# Nanobody designs against a bacterial TnsA endonuclease N-terminal domain-containing protein

Target sequence: MVINFFAEQCQSQTNQIKFGICDDPSPSKHPAYIDKENSHKWIAIVENNQGIAVVFTAIDNCIEILRPDGKMSSRCDCMLTYDSKIIFVELKERNYKNSEWIEDGDRQLRKTIEVFKHNYDLTDYKSKKAYIANRKKPHFQYSHKERMQKFRNDTGVRLSIENIIRIP

Starting nanobody, numbered sequentially along the chain: EVQLVESGGGLVQAGGSLGLSCSASGLTSGFPATGWYRQAPGKQREFVARINQPDITRYADTVKGRFTISRDNAKNTVYLQMNSLKPEDTAVYYCSSKAGYYGEYWGQGTLVTVSS

All structures and binding outcomes here came from computed predictions, and none was measured.

## Threonine in place of Arg50

With threonine in place of Arg50 in CDR2, predicted binding weakened. The arginine had formed salt bridges with the target's Asp121 and Asp124, whereas the short, neutral threonine only grazed Asp124. The binder's Asn52 also lost its hydrogen bond to Asp124. This acidic patch appeared to need a long, positively charged partner. The starting nanobody remained the reference, the best design so far.

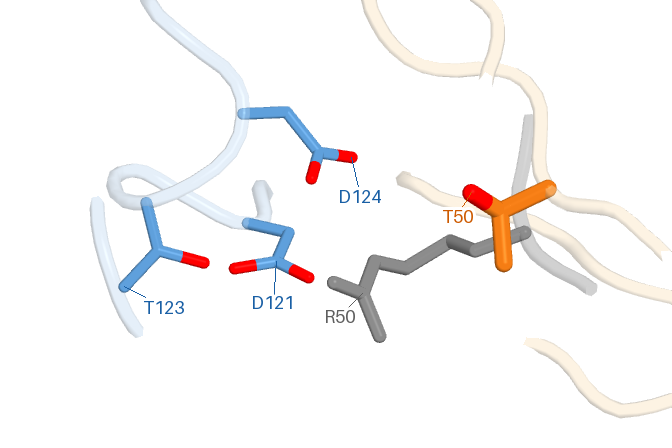
Threonine in place of Arg50 near target Asp121, Thr123 and Asp124, with the old side chain gray, the new one orange and target residues blue. The close-ups each come from a single predicted structure, whose polar contacts are dashed; some don't hold up in repeat predictions, and the text doesn't count them.

## Phenylalanine in place of Tyr101

Phenylalanine in place of Tyr101 in CDR3 helped predicted binding. The tyrosine had rested against the target's Pro68. Phenylalanine kept that contact and also reached Ile3, Ile65, Leu66, Arg67, Ser73 and Val115. Without its hydroxyl, the ring probably settled more easily against this largely nonpolar surface. This design became the reference.

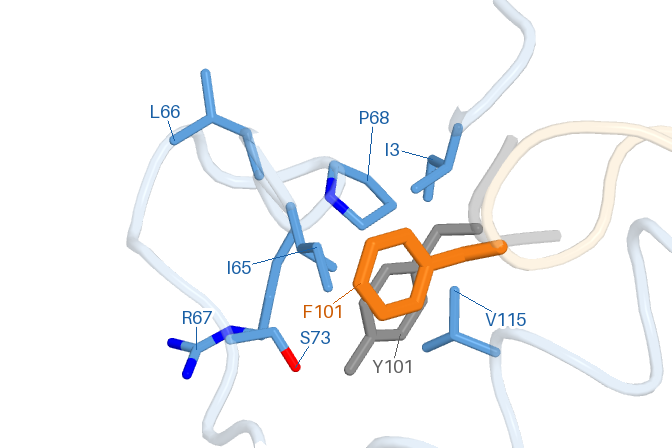
Phenylalanine in place of Tyr101, with target Ile3, Ile65, Leu66, Arg67, Pro68, Ser73 and Val115.

## Leucine in place of Gln53, tryptophan in place of Gly100

With leucine in place of Gln53 in CDR2 and tryptophan in place of Gly100 in CDR3, predicted affinity stood far below that of the reference. No reliable bound arrangement emerged. Gln53 had lain against the target's Phe6 and Tyr120 and made a backbone hydrogen bond to Tyr125, while the backbone of Gly100 had bonded to target Met1 and Asn119. An indole may not have fitted where the backbone approached so closely, but either replacement could have been responsible. Neither was kept.

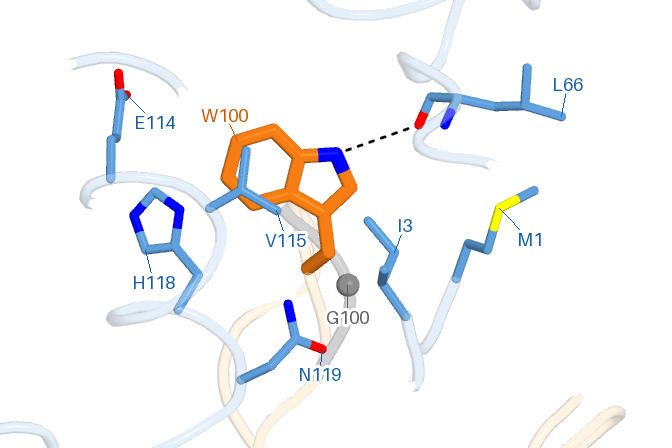
Tryptophan in place of Gly100, with target residues including Met1, His118 and Asn119.

## Glycine in place of Ala33

Against the reference, glycine in place of Ala33 in CDR1 likely won on binding. It gave up alanine's contact with the target's Tyr120 but preserved the backbone hydrogen bond to Asn119. The binder's Asn52 gained packing and a hydrogen bond with target Asp121, and its Ala99 gained a backbone bond with target His118, although its Gly103 lost one to that histidine. Removing the methyl group may have let neighboring loops seat better. The glycine joined Phe101 in the new reference.

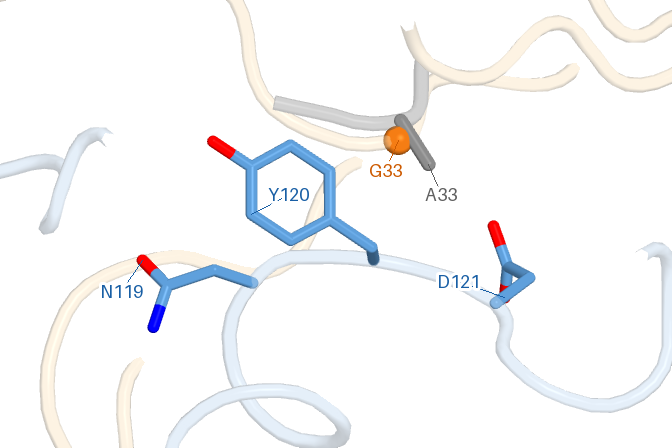
Glycine in place of Ala33, beside target Asn119, Tyr120 and Asp121.

## Glutamine in place of Asn52

Glutamine in place of Asn52 in CDR2 produced much weaker predicted binding. Asparagine had packed against the target's Tyr120, Asp121 and Tyr125, with hydrogen bonds to Asp124 and to both the backbone and side chain of Asp121. Glutamine kept most of these but lost the Asp121 side-chain bond and the Tyr125 contact. The extra methylene probably moved the amide out of its best position. The reference was unchanged.

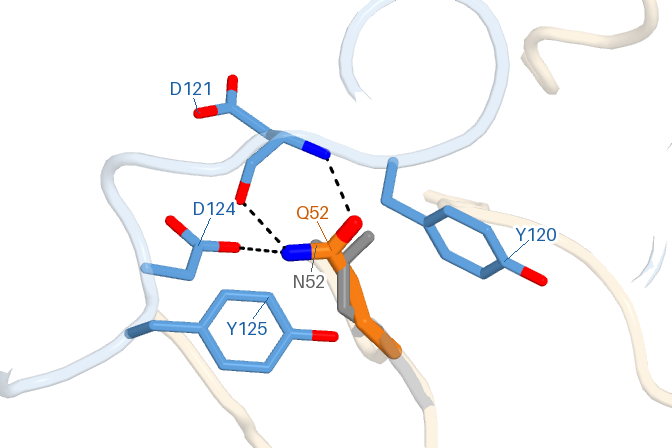
Glutamine in place of Asn52, among target Tyr120, Asp121, Asp124 and Tyr125.

## Tryptophan in place of Lys98

When tryptophan was introduced in place of Lys98 in CDR3, predicted binding fell sharply. In the reference, the lysine had bonded to the backbone of target Lys117 and formed a salt bridge with Asp121. The variant could not be placed on the target with confidence. A bulky, largely nonpolar ring probably suited this polar site poorly, and the lysine stayed.

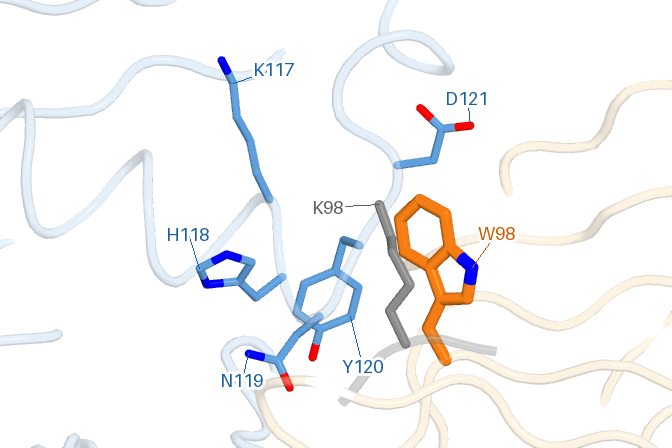
Tryptophan in place of Lys98, alongside target Lys117 through Asp121.

## Leucine in place of Arg50

Leucine in place of Arg50 greatly hindered predicted binding. Arginine's salt bridges to target Asp121 and Asp124 gave way to glancing contacts. The binder's Asn52 lost its packing and side-chain bond with Asp121, and its Ala99 came away from target Val2. A new salt bridge from binder Arg58 to Asp121 and a restored bond from binder Gly103 to target His118 did not compensate. Like threonine, leucine offered the carboxylates no charge, and it was dropped.

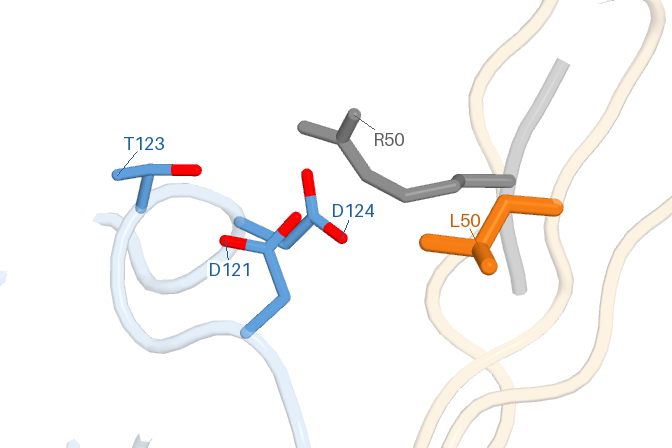
Leucine in place of Arg50, near target Asp121, Thr123 and Asp124.

## Glycine in place of Ser29, leucine in place of Asn52

With glycine in place of Ser29 in CDR1 and leucine in place of Asn52, computed affinity stood well below the reference. The binding geometry was left uncertain. Ser29 had made a backbone hydrogen bond to the target's Asn4. Leucine could not reproduce asparagine's side-chain bonds to target Asp121 and Asp124, a plausible cause, though the glycine might also have loosened CDR1. Neither went forward.

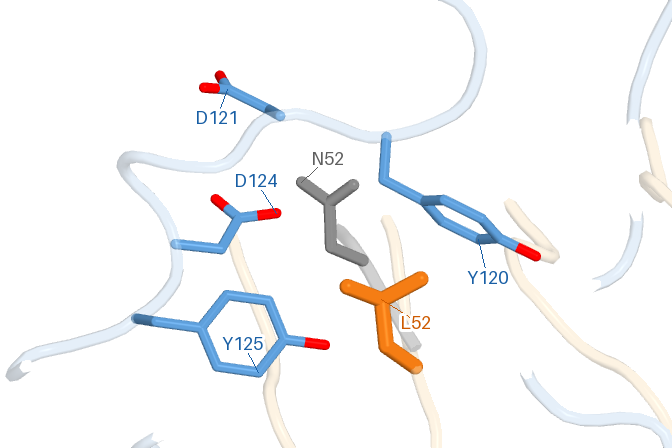
Leucine in place of Asn52, with target Tyr120, Asp121, Asp124 and Tyr125.

## Histidine in place of Ile56

Histidine in place of Ile56 in CDR2 likely lost on binding by a wide margin. Isoleucine had packed against the target's Ser84, Asp124 and Tyr125, and the variant yielded no dependable complex. A flat, polar ring may have been a poor substitute for the branched hydrocarbon, despite the polar surroundings. Isoleucine was retained.

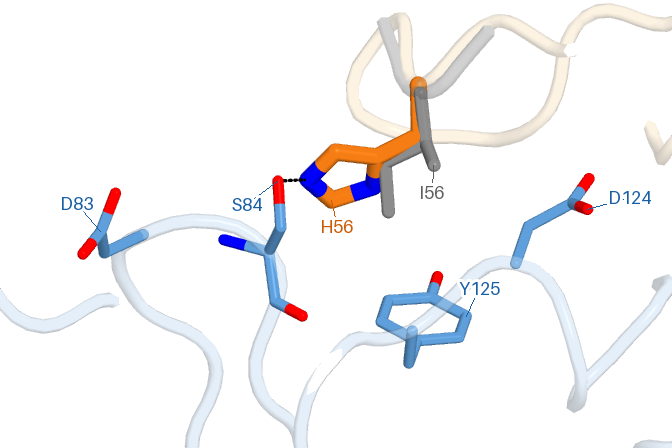
Histidine in place of Ile56, near target Asp83, Ser84, Asp124 and Tyr125.

## Tyrosine in place of Phe31, glutamine in place of Asn52

Tyrosine in place of Phe31 in CDR1, together with glutamine in place of Asn52, produced far weaker modelled binding. Phenylalanine had only brushed the target's Tyr120, and tyrosine brushed Tyr120 and Val2. Glutamine again lacked the side-chain bond to target Asp121 and the contact with Tyr125, and binder Ala99 lost its backbone bond to target His118. Glutamine alone had already caused a large drop, so the tyrosine evidently did not rescue it. The reference stood.

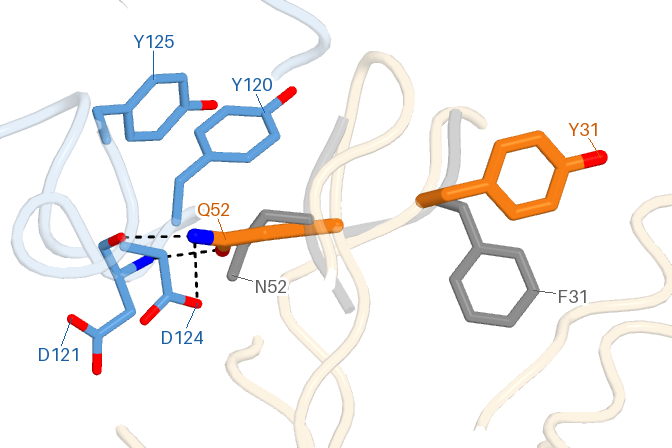
Glutamine in place of Asn52 and tyrosine in place of Phe31, with target Tyr120, Asp121, Asp124 and Tyr125.

## Histidine in place of Lys98, threonine in place of Ala99

With histidine in place of Lys98 and threonine in place of Ala99, predicted binding improved. Histidine traded lysine's Asp121 salt bridge and Lys117 bond for packing along the target's His118, Asn119, Tyr120 and Asp121, plus a hydrogen bond to Asp121. Alanine had packed against target Val2 and bonded to the His118 backbone, whereas threonine paired its backbone with Val2.

The binder's Gly100 exchanged its bonds to target Met1 and Asn119 for one to His118. Binder Pro32 gained contact with target Asn119, and Phe101 left target Ile3. CDR3 seemed to have reseated, with a compact polar ring fitting where tryptophan had not, but neither replacement could be credited alone. Both entered the reference.

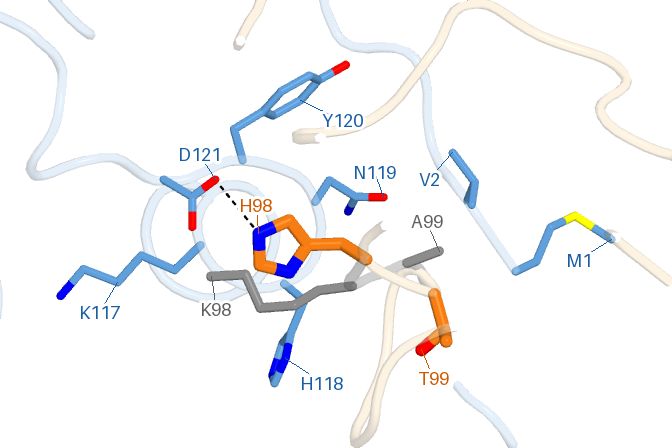
Histidine in place of Lys98 and threonine in place of Ala99, with target Met1, Val2 and Lys117 through Asp121.

## Tyrosine in place of Gly33

Tyrosine in place of Gly33 severely hindered predicted binding. Glycine had made a backbone hydrogen bond with the target's Asn119, and with tyrosine no trustworthy complex was found. Since glycine had also outperformed alanine, there was probably little room for a side chain here. Glycine stayed.

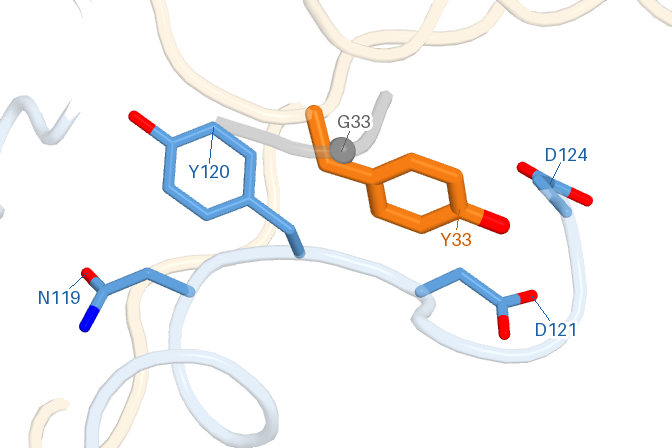
Tyrosine in place of Gly33, near target Asn119, Tyr120, Asp121 and Asp124.

## Glycine in place of Thr99, tyrosine in place of Phe101

After glycine in place of Thr99 and tyrosine in place of Phe101, predicted affinity stood about level with the reference. Glycine lost the backbone bond to target Val2 and only skimmed Met1, Val2 and His118. Phenylalanine had by now been packing on target Pro68, with a backbone bond to His118; tyrosine lacked that bond but packed against Arg67, Pro68 and His118. Binder Tyr102 shifted from target His118 to Met1. Gains and losses may have cancelled, suggesting that phenylalanine's earlier advantage depended on the surrounding loop. The reference was kept.

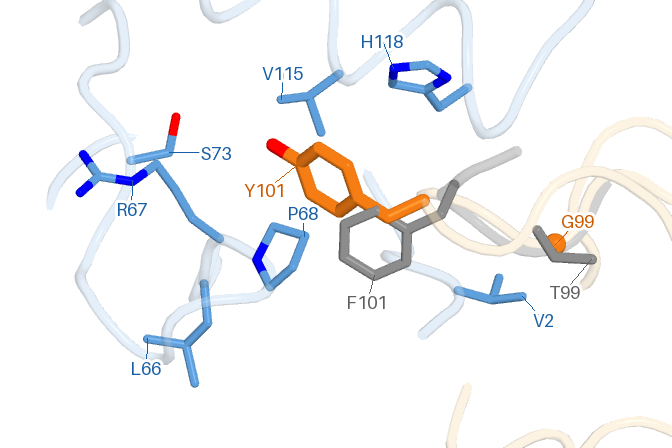
Tyrosine in place of Phe101 and glycine in place of Thr99, with target residues including Val2, Arg67, Pro68 and His118.

## Lysine in place of Arg50

Against the reference, lysine in place of Arg50 likely lost heavily on binding. Arginine had packed against and formed salt bridges with target Asp121 and Asp124, while the lysine variant had no well-defined placement. Positive charge alone was apparently insufficient: the broad guanidinium group could probably span the aspartates in a way that a single amine could not. Arginine remained.

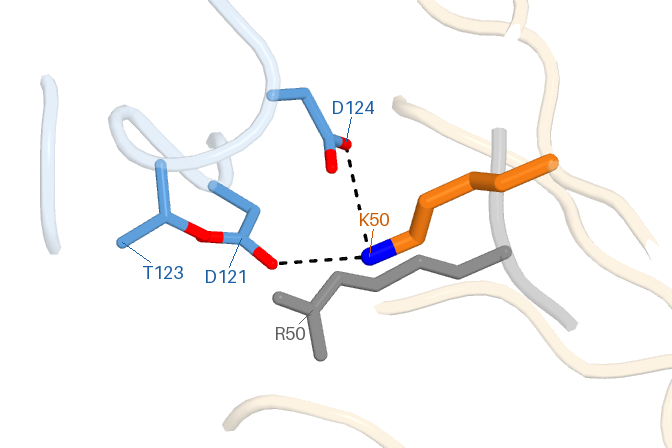
Lysine in place of Arg50, near target Asp121, Thr123 and Asp124.

## Serine in place of Pro32

Serine in place of Pro32 in CDR1 produced much weaker predicted binding. Proline had sat against the target's Val2 and Asn119, and the variant's position on the target was unresolved. The ring may have supplied both nonpolar packing and the stiffness to position the adjacent Gly33. Serine was not adopted.

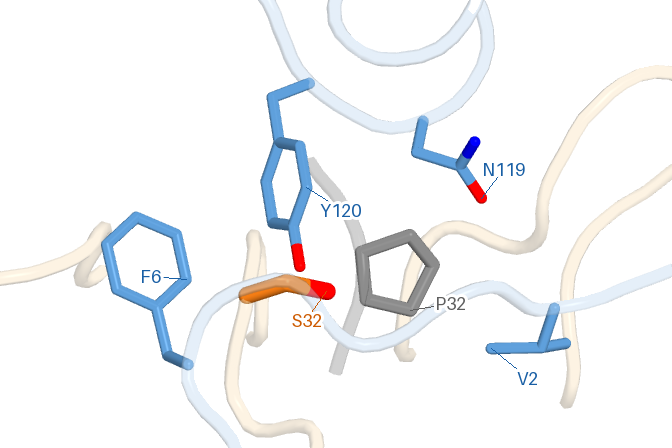
Serine in place of Pro32, with target Val2, Phe6, Asn119 and Tyr120.

## Asparagine in place of Gly30, leucine in place of Phe101

With asparagine in place of Gly30 in CDR1 and leucine in place of Phe101, predicted binding dropped steeply. No credible complex was obtained. Gly30 had made only slight contact with target Val2 and Asn4, while Phe101 had engaged target Pro68 and His118. Lost backbone freedom or the missing aromatic ring might have mattered, but the contacts did not settle which. Neither replacement was kept.

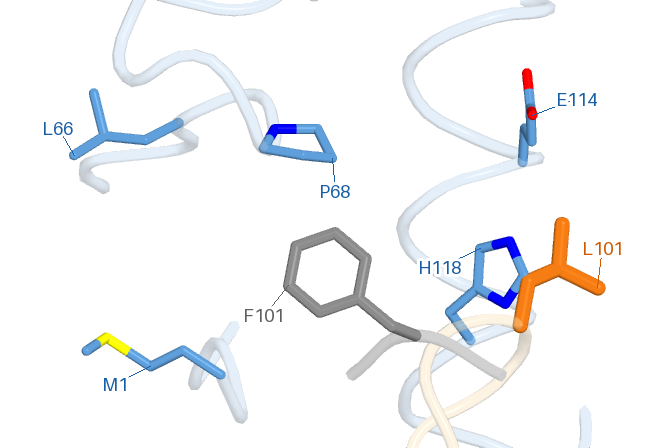
Leucine in place of Phe101, laid onto the earlier design's pose, with target Met1, Leu66, Pro68, Glu114 and His118.

## The best design

The best design carried glycine in place of Ala33, histidine in place of Lys98, threonine in place of Ala99 and phenylalanine in place of Tyr101. It was predicted to bind far better than the starting nanobody, with a confidently modelled interface.

Final sequence: EVQLVESGGGLVQAGGSLGLSCSASGLTSGFPGTGWYRQAPGKQREFVARINQPDITRYADTVKGRFTISRDNAKNTVYLQMNSLKPEDTAVYYCSSHTGFYGEYWGQGTLVTVSS

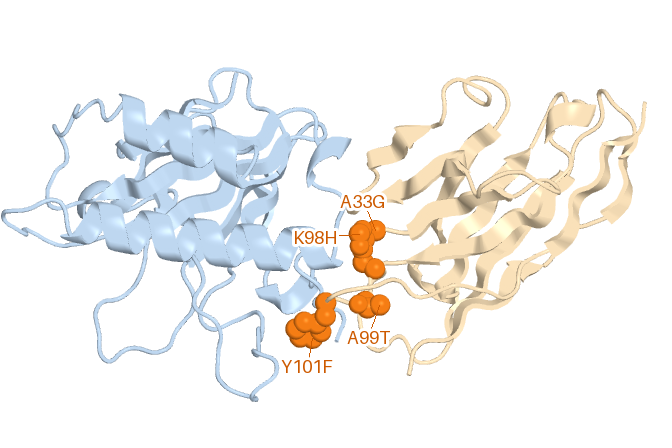
The whole final complex, with the target pale blue, the binder pale orange and side chains that differ from the start as orange spheres.

## What the predictions favored for this target

The interface centered on the target's stretch from His118 to Tyr125. Facing its Asp121 and Asp124, the predictions favored arginine at binder position 50 and the short amide of asparagine at 52, with isoleucine at 56 packing nearby. Against target Val2 and Asn119, they favored proline at 32 followed by glycine at 33, whose backbone made the hydrogen bond.

In CDR3, they favored histidine at 98 paired with threonine at 99, with the loop's backbone bonding to target Val2 and His118. An aromatic ring at 101 suited target Pro68, phenylalanine having beaten tyrosine when compared alone.

The predictions argued against threonine, leucine or even lysine at 50, a longer amide at 52, histidine at 56, serine at 32, and bulky rings at 33 or 98. Tryptophan at 100 and leucine at 52, 53 or 101 lost only in combinations, so the evidence against each was less certain.